# Fitting a minibinder to a MarR family regulator

The target is a MarR family DNA-binding transcriptional regulator from Betaproteobacteria, or possibly one domain of it. The site is mostly helical and mixes nonpolar and charged side chains.

Target: MTRSFTQLEQAMERVETLAPGVPRQEVILTRLYYHIMPRLSGYLNDILKEHGVNETVWMALLTLYACPNQTLNPSDISDTLDSSRTNATRISDELVRHGWAARVPCCDDRRKIRLDLTEEGVRFIESVLPVSRAAHRDLWSAFSTEEKTQLETLLRKLLTRLGG

Starting binder, 90 residues: GKEPKFEEKVLALFPSKKKGDDTVRAELFNLYYDEDGKFVEGQRRKLFFKSKKEAQEYVEEIRKEFAGSNSFEILEAQGVQVVTAFRPLN

In silico complex, binder last:
């Protein structure tokens, strides 16, 4: 447990003395999420940056890899990359700049541009996949299968409660 | 069923992009699986090689260690080499 989280816990005890009624466990669970999230993101991005990619671009690559024929039609680019139109354009530019994807005019309307995964993109994805998968296994290796299963159940319950 | 029965090594090699610098940084994962192929445990280590020659000697040591009926692959993209190797434990 980090010093900053211990200090938060101590502050909650002082607040309880001044104004009783702190929902301690609920507040702890909420604050744990906020403390874990940037550390989790940092761990995954630290590994990916050595491959010249960040998590956002990596997820976009994996999404394109999984698409039928490894292509994205113009109507689906923003939705599939889970971004605003401006951010989807930025991500697409990054993929093209690296040579991982190519913009190709559609046969039925040359003004419409689809996004195709290139051979270089496939090779890159397939070279990084073993490392990304190993990193996820390492990250969660402190937990038993039972612990991970129960945590997944509880996190899905929270996600549902929040509208996810 | 928590006894490891299989070992996987994943090694990623990152040569320096600086001219005249022959060093190679690396990430090594050792991953262990049970008889059903379920993940048991793993570890991650950062390695440093003073030269590309040293890095390739290490890759060859992995190849020798995993010789026989084992899986050994080298994948390359964008100047990064990734070695995967898999074997049953005796």
């Amino acid at each position: 447990m980090t010093r900053s989280f211990t200090q938060l816990e101590q502050a909650m005890e002082r607040v309880e003395t001044l104004a009783p009624g702190v929902p301690r466990q609920e507040v702890i669970l909420t604050r744990l999420y906020y403390h874990i999230m940037p550390r989790l993101s940092g761990y995954l991005n630290d590994i990916l940056k050595e491959h010249g990619v960040n998590e956002t671009v990596w997820m976009a690559l994996l999404t394109l890899y999984a698409c039928p024929n490894q292509t994205l039609n113009p109507s689906d680019i923003s939705d599939t990359l889970d971004s605003s139109r401006t951010n989807a354009t930025r991500i697409s530019d990054e993929l093209v700049r690296h040579g991982w994807a190519a913009r190709v005019p559609c046969c039925d309307d040359r003004r419409k541009i689809r996004l195709d995964l290139t051979e270089e993109g496939v090779r890159f994805i397939e070279s990084v996949l073993p490392v990304s998968r190993a990193a996820h296994r390492d990250l969660w290796s402190a937990f038993s299968t039972e612990e991970k299963t129960q945590l997944e159940t509880l996190l899905r319950k929270l996600l549902t409660r929040l509208g996810g | 069923g928590k006894e490891p029965k299989f070992e996987e090594k994943v090694l990623a090699l990152f040569p320096s992009k600086k001219k005249g610098d022959d060093t190679v940084r690396a990430e090594l994962f050792n991953l262990y699986y049970d008889e059903d192929g379920k993940f048991v445990e793993g570890q991650r280590r950062k390695l440093f090689f003073k030269s590309k020659k040293e890095a390739q000697e290490y890759v060859e040591e992995i190849r020798k260690e995993f010789a026989g009926s084992n899986s050994f692959e080298i994948l390359e993209a964008q100047g990064v080499q990734v070695v995967t190797a898999f074997r049953p434990l005796n």

Every structure and binding effect here comes from computation, not measurement. Each variant is made from and compared with the parent, the best design so far. Mutated residues are the binder's, and the partners they contact are the target's.

## 1. Positions 12, 29, 78

Ala12 grazes His51 and Val131, Phe29 covers Ala134, Ala135 and Asp138, and Gln78 meets Phe124. What follows from Ala12 to Leu, Phe29 to Ile and Gln78 to Lys?

Result: The variant ranks far lower, with no reliable placement. Losing the ring over two small alanines may contribute.

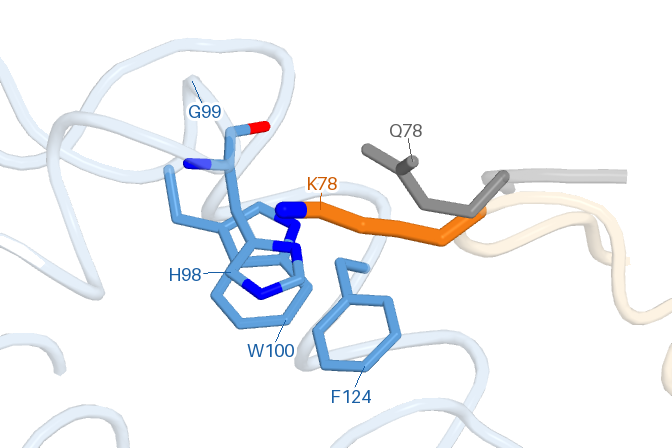
Gln78 (gray) to Lys (orange), overlaid on the parent's pose near target Trp100 and Phe124 (blue). These views use one predicted model apiece and draw its polar contacts as dashes; a bond that most other predictions lack is treated as absent in the text.

## 2. Positions 33, 39, 77

Tyr33 hydrogen-bonds to Arg137, Phe39 lies against Arg137 and Ser141, and Ala77 against Phe124. What about Tyr33 to Asp, Phe39 to Gln and Ala77 to Leu?

Result: A much weaker binder is expected, its pose uncertain. Removing both rings beside Arg137 may cost packing.

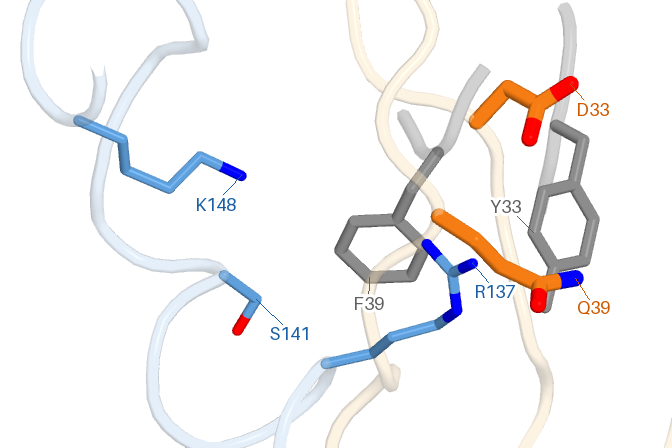
Phe39 to Gln and Tyr33 to Asp, overlaid on the parent's pose near target Arg137 and Ser141.

## 3. Positions 39, 78

Phe39 contacts Arg137 and Ser141, and Gln78 contacts Phe124. How do Phe39 to Tyr and Gln78 to Tyr fare?

Result: The pair ranks lower. No dependable pose emerges to explain why.

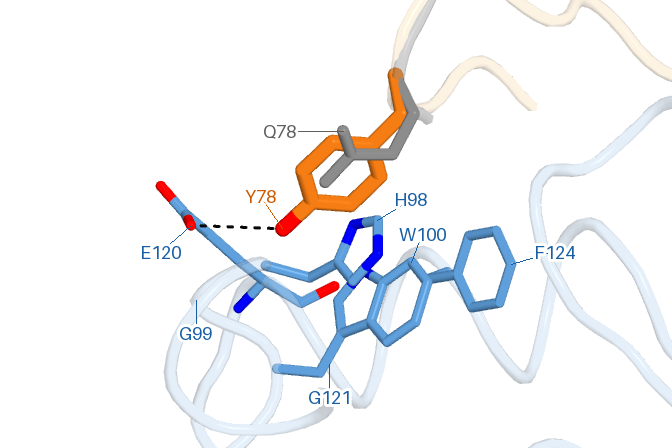
Gln78 to Tyr near target Trp100, Glu120 and Phe124.

## 4. Positions 12, 29

Ala12 brushes His51 and Val131, while Phe29 covers Ala134, Ala135 and Asp138. What happens with Ala12 to Glu and Phe29 to Lys?

Result: They are predicted to be very harmful, and the binder cannot be placed confidently. Burying charges against nonpolar surface is probably costly.

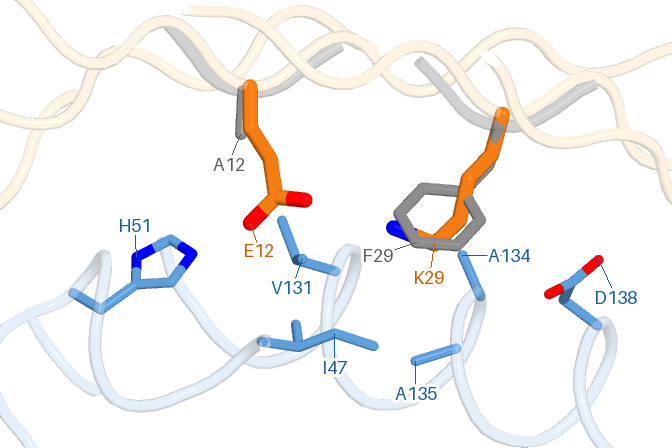
Phe29 to Lys and Ala12 to Glu, overlaid on the parent's pose near target Val131, Ala134 and Ala135.

## 5. Positions 38, 40, 41

None of these positions touches the target consistently. What comes of Lys38 to Ala, Val40 to Ile and Glu41 to Lys?

Result: This variant ranks higher and becomes the parent. Lys41 only grazes Ser141, so contacts do not explain the gain.

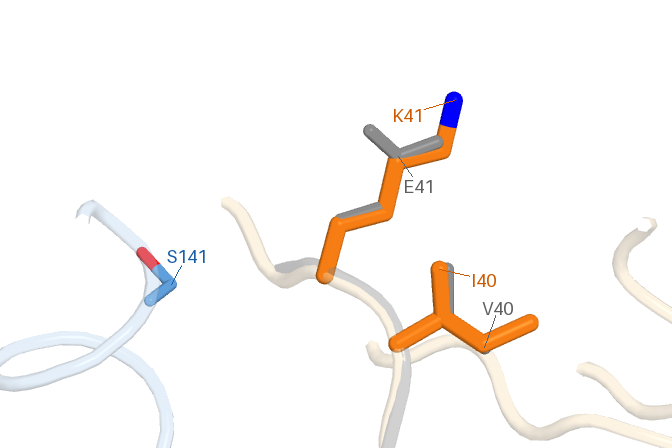
Glu41 to Lys and Val40 to Ile near target Ser141.

## 6. Positions 10, 14

Val10 nestles against Pro130, Val131 and Ala134, and Phe14 against Glu50 and His51. What do Val10 to Gln and Phe14 to Asp do?

Result: They are expected to reduce affinity sharply, leaving no trustworthy pose. Glutamine may suit the nonpolar patch poorly, and aspartate may repel Glu50.

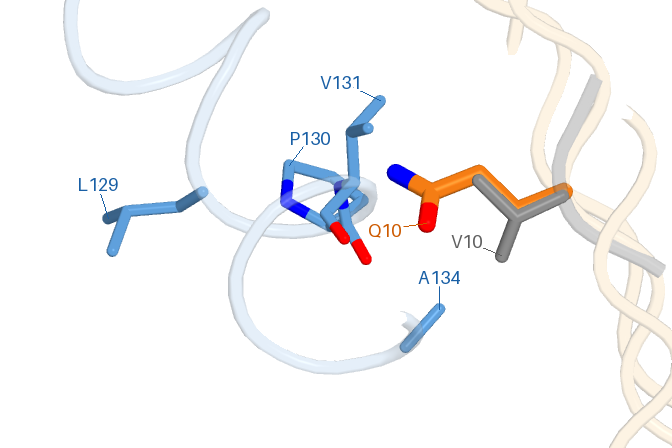
Val10 to Gln, overlaid on the parent's pose near target Pro130, Val131 and Ala134.

## 7. Positions 14, 33, 39

Phe14 meets Glu50 and His51, while Tyr33 and Phe39 both meet Arg137. What about Phe14 to Met, Tyr33 to Ile and Phe39 to Leu?

Result: The combination ranks lower. Leu39 keeps its partners, but Met14 loses His51 and Ile33 loses Arg137. That may outweigh a new salt bridge from binder Glu8 to Arg137.

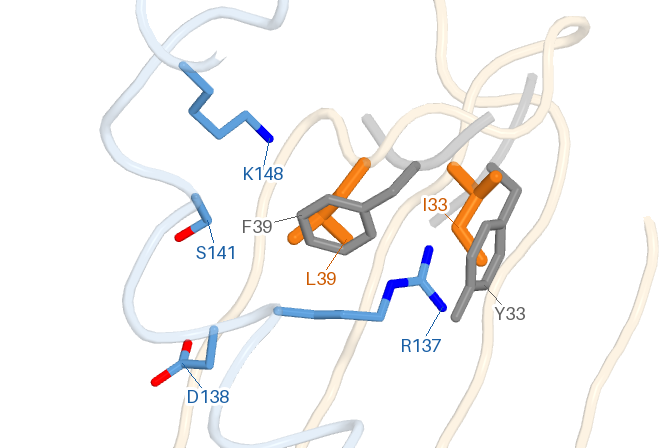
Phe39 to Leu and Tyr33 to Ile near target Arg137 and Ser141.

## 8. Positions 42, 78

Gly42 skims Asp138 and Ser141, and Gln78 touches Phe124 and hydrogen-bonds to Glu120. How do Gly42 to Ser and Gln78 to Val fare?

Result: A weaker binder is expected. Ser42 hydrogen-bonds to Asp138, but binder Arg44 loses its backbone bond there and Val78 loses Glu120, perhaps a poor trade.

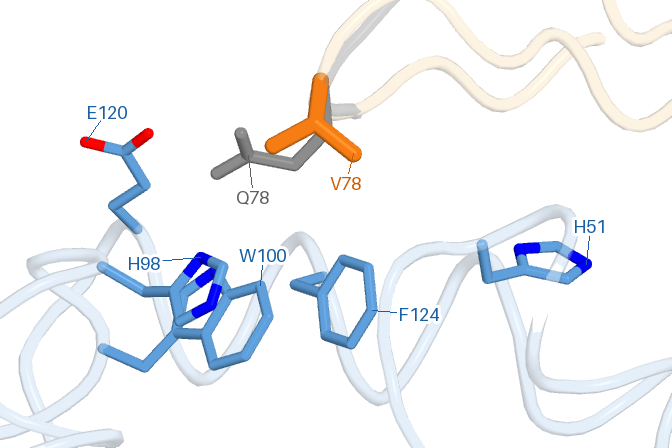
Gln78 to Val near target Glu120 and Phe124.

## 9. Positions 10, 31, 33

Val10 contacts Pro130, Val131 and Ala134, Leu31 spans Ala134 and Arg137, and Tyr33 leans on Arg137. What follows from Val10 to Ile, Leu31 to Ile and Tyr33 to Asn?

Result: The variant ranks far lower and lacks a reliable pose. Altered branching or the missing ring could be responsible.

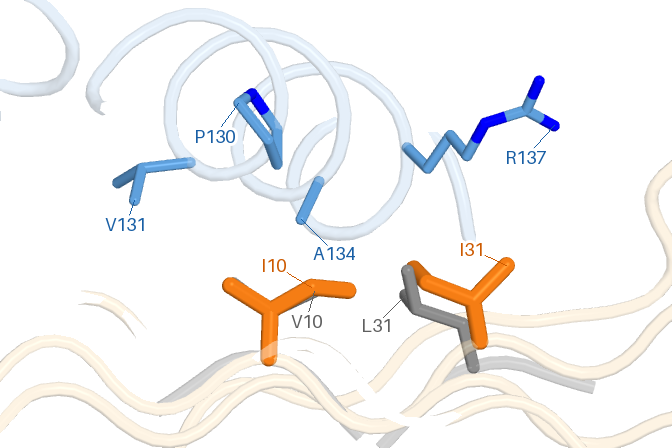
Val10 to Ile and Leu31 to Ile near target Val131, Ala134 and Arg137.

## 10. Positions 39, 43

Phe39 rests on Arg137 and Ser141, and Gln43 grazes Asp138. What do Phe39 to Val and Gln43 to Glu do?

Result: They are predicted to be helpful, giving a new parent. Val39 retains Arg137, and Glu43 takes over from binder Arg44 in making a backbone hydrogen bond to Asp138. Binder Phe29 now reaches Ile47 and Leu31 reaches Asp138, suggesting a closer fit.

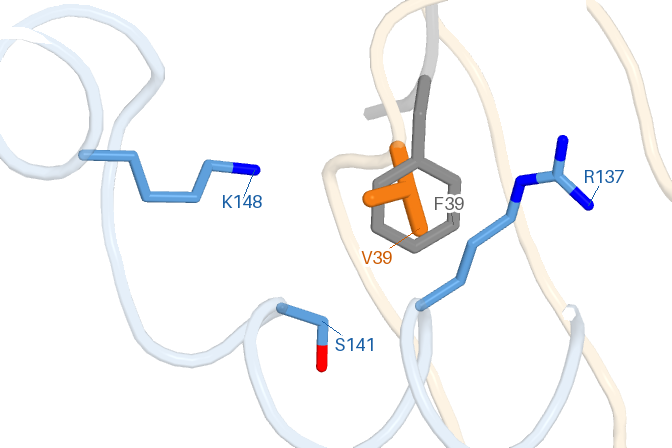
Phe39 to Val near target Arg137 and Ser141.

## 11. Positions 10, 33

Val10 sits against Pro130, Val131 and Ala134, and Tyr33 hydrogen-bonds to Arg137. What happens with Val10 to Lys and Tyr33 to Thr?

Result: A large reduction in affinity is expected, with placement uncertain. Lysine probably fits the nonpolar patch badly, and threonine may fall short of Arg137.

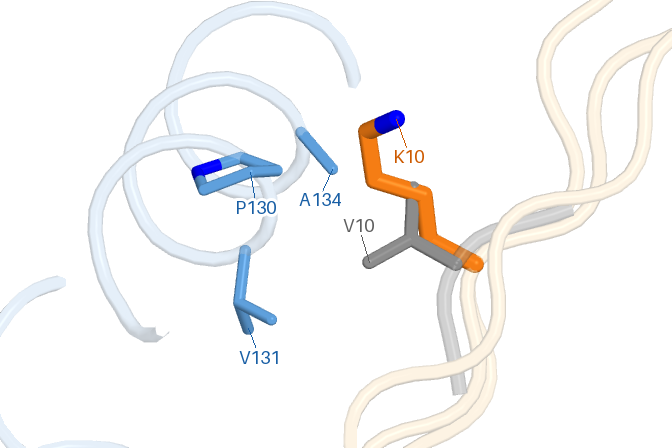
Val10 to Lys near target Pro130, Val131 and Ala134.

## 12. Positions 35, 38, 73

Ala38 brushes Thr145, while Glu35 and Glu73 have no regular partner. What about Glu35 to Lys, Ala38 to Asn and Glu73 to Thr?

Result: They are predicted to be harmless but bring no gain, so the parent stays. The contacts are unchanged, which likely explains it.

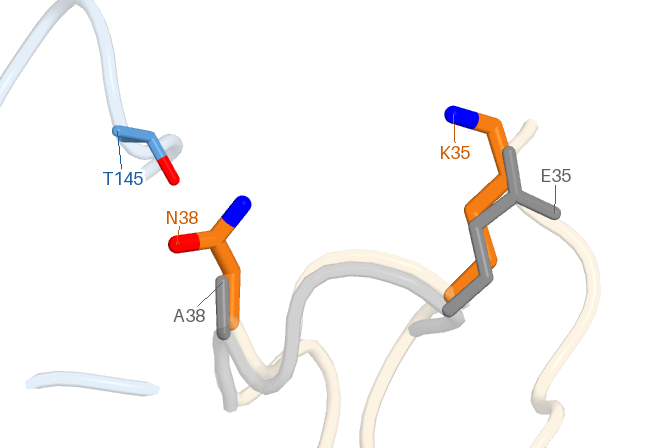
Ala38 to Asn and Glu35 to Lys, with target Thr145.

## 13. Positions 14, 82

Phe14 lies against Glu50 and His51, and Val82 against Val131. What comes of Phe14 to Leu and Val82 to Pro?

Result: The pair ranks far lower. Leu14 loses His51. Pro82 adds Ser127 and Pro130, but binder Leu75 leaves Ser127, and Ala77 and Gln78 leave Phe124. Proline, lacking a backbone NH, may distort its strand.

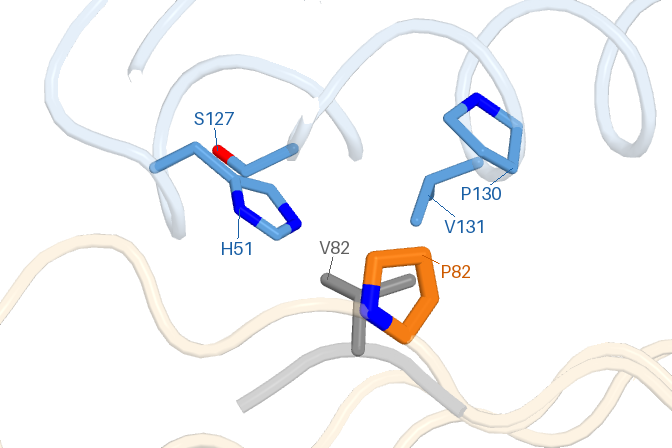
Val82 to Pro near target Ser127, Pro130 and Val131.

## 14. Positions 25, 33, 76

Arg25 forms a salt bridge with Glu50, Tyr33 hydrogen-bonds to Arg137, and Glu76's backbone to Arg123. How do Arg25 to Asn, Tyr33 to Ile and Glu76 to Ala fare?

Result: They are predicted to be harmful. Those polar links disappear, probably outweighing a new salt bridge from binder Glu8 to Arg137.

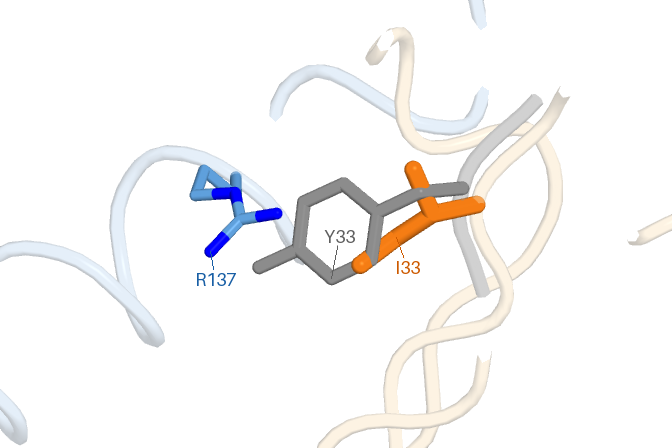
Tyr33 to Ile near target Arg137.

## 15. Positions 31, 82

Leu31 contacts Ala134, Arg137 and Asp138, and Val82 contacts Val131. What follows from Leu31 to Glu and Val82 to Ile?

Result: The variant is expected to be a far weaker binder and has no dependable pose. Glutamate may sacrifice nonpolar packing and repel Asp138.

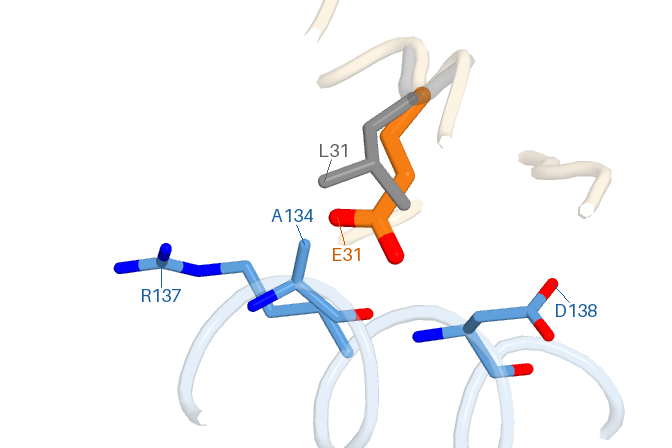
Leu31 to Glu, overlaid on the parent's pose near target Ala134, Arg137 and Asp138.

## 16. Positions 14, 77, 78

Phe14 meets Glu50 and His51, Ala77 meets Phe124, and Gln78 meets Trp100, Glu120 and Phe124. What about Phe14 to Lys, Ala77 to Gln and Gln78 to His?

Result: This set ranks lower. Lys14 forms a salt bridge with Glu50, Gln77 hydrogen-bonds to Glu120, and His78 to His51. However, binder Tyr33 loses its bond to Arg137 and Leu75 leaves Ser127, so the new links may come at the expense of overall fit.

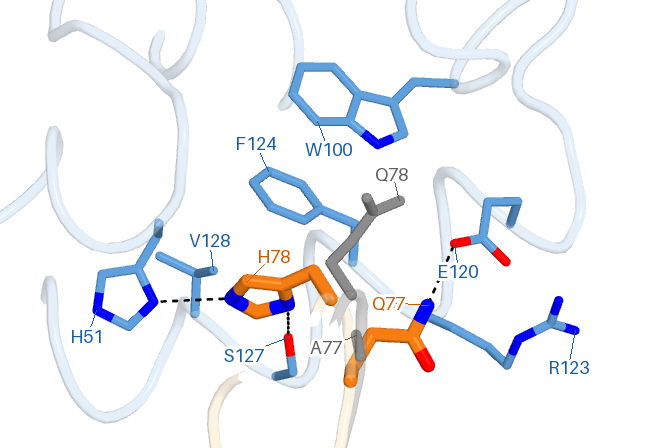
Gln78 to His and Ala77 to Gln near target His51, Glu120 and Phe124.

## 17. Positions 39, 82

Val39 touches Arg137, and Val82 touches Val131. What do Val39 to Pro and Val82 to His do?

Result: They are expected to reduce affinity greatly. His82 hydrogen-bonds to His51 and Ser127's backbone but leaves Val131, while Pro39 merely grazes Lys148. Binder Tyr33 also loses its bond to Arg137. The lost contacts probably matter more than those gained.

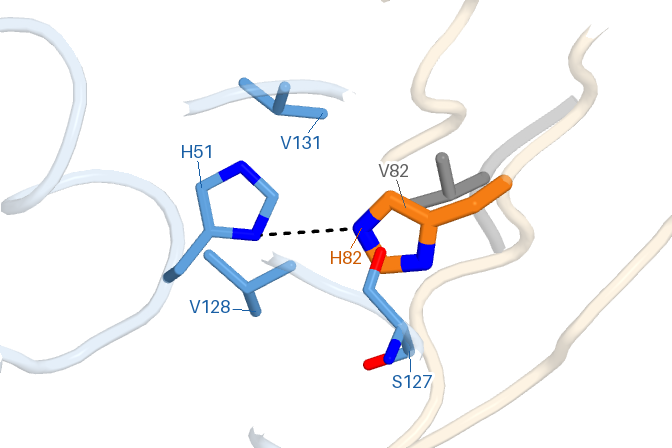
Val82 to His near target His51, Ser127 and Val131.

## 18. Positions 14, 27, 40

Phe14 covers Glu50 and His51, Glu27 sits near the like-charged Asp46, and Ile40 skims Ser141. What happens with Phe14 to Met, Glu27 to Asp and Ile40 to Trp?

Result: The variant ranks lower. Asp27 just brushes Ile47, and Trp40 still skims Ser141. Met14 loses His51, which may outweigh any relief of repulsion.

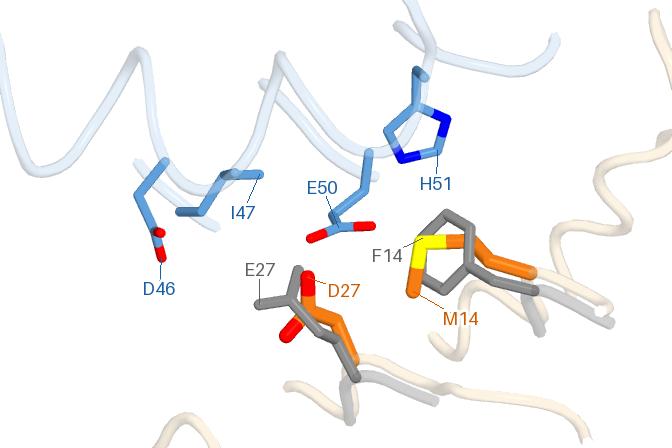
Phe14 to Met and Glu27 to Asp near target Asp46, Ile47, Glu50 and His51.

## What this target wants

The best design is variant 10, which ranks far higher than the start. Its mutations are Lys38 to Ala, Phe39 to Val, Val40 to Ile, Glu41 to Lys and Gln43 to Glu.

Final binder: GKEPKFEEKVLALFPSKKKGDDTVRAELFNLYYDEDGAVIKGERRKLFFKSKKEAQEYVEEIRKEFAGSNSFEILEAQGVQVVTAFRPLN

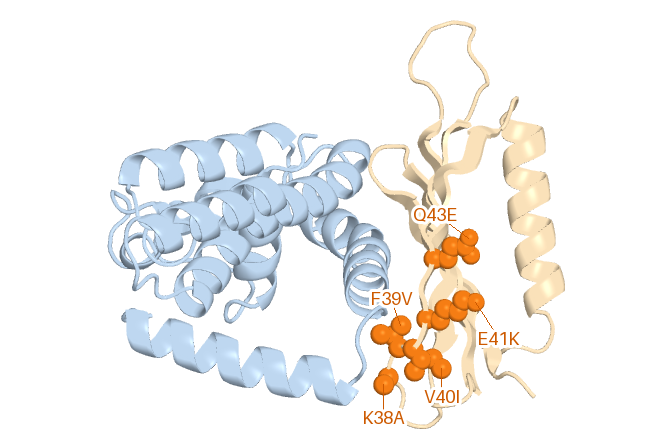
The final complex, with the target pale blue, the binder pale orange and side chains that differ from the start as orange spheres.

Because mutations came in groups, individual preferences are inferences. The predictions favor a nonpolar strand face, with binder Val10, Phe29, Leu31 and Val82 covering the target helix from Pro130 to Asp138. Around it, they favor aromatic Phe14 against His51, Tyr33 offering its ring and a hydrogen bond to Arg137, positive Arg25 beside Glu50, and Gln78 reaching both Phe124 and Glu120. The gains come from binder positions 38 to 43, where valine suffices at 39 and the backbone hydrogen-bonds to Asp138 and Ser141.

The predictions disfavor charged or polar residues on the nonpolar face, proline at binder position 82, and new polar links that displace existing packing.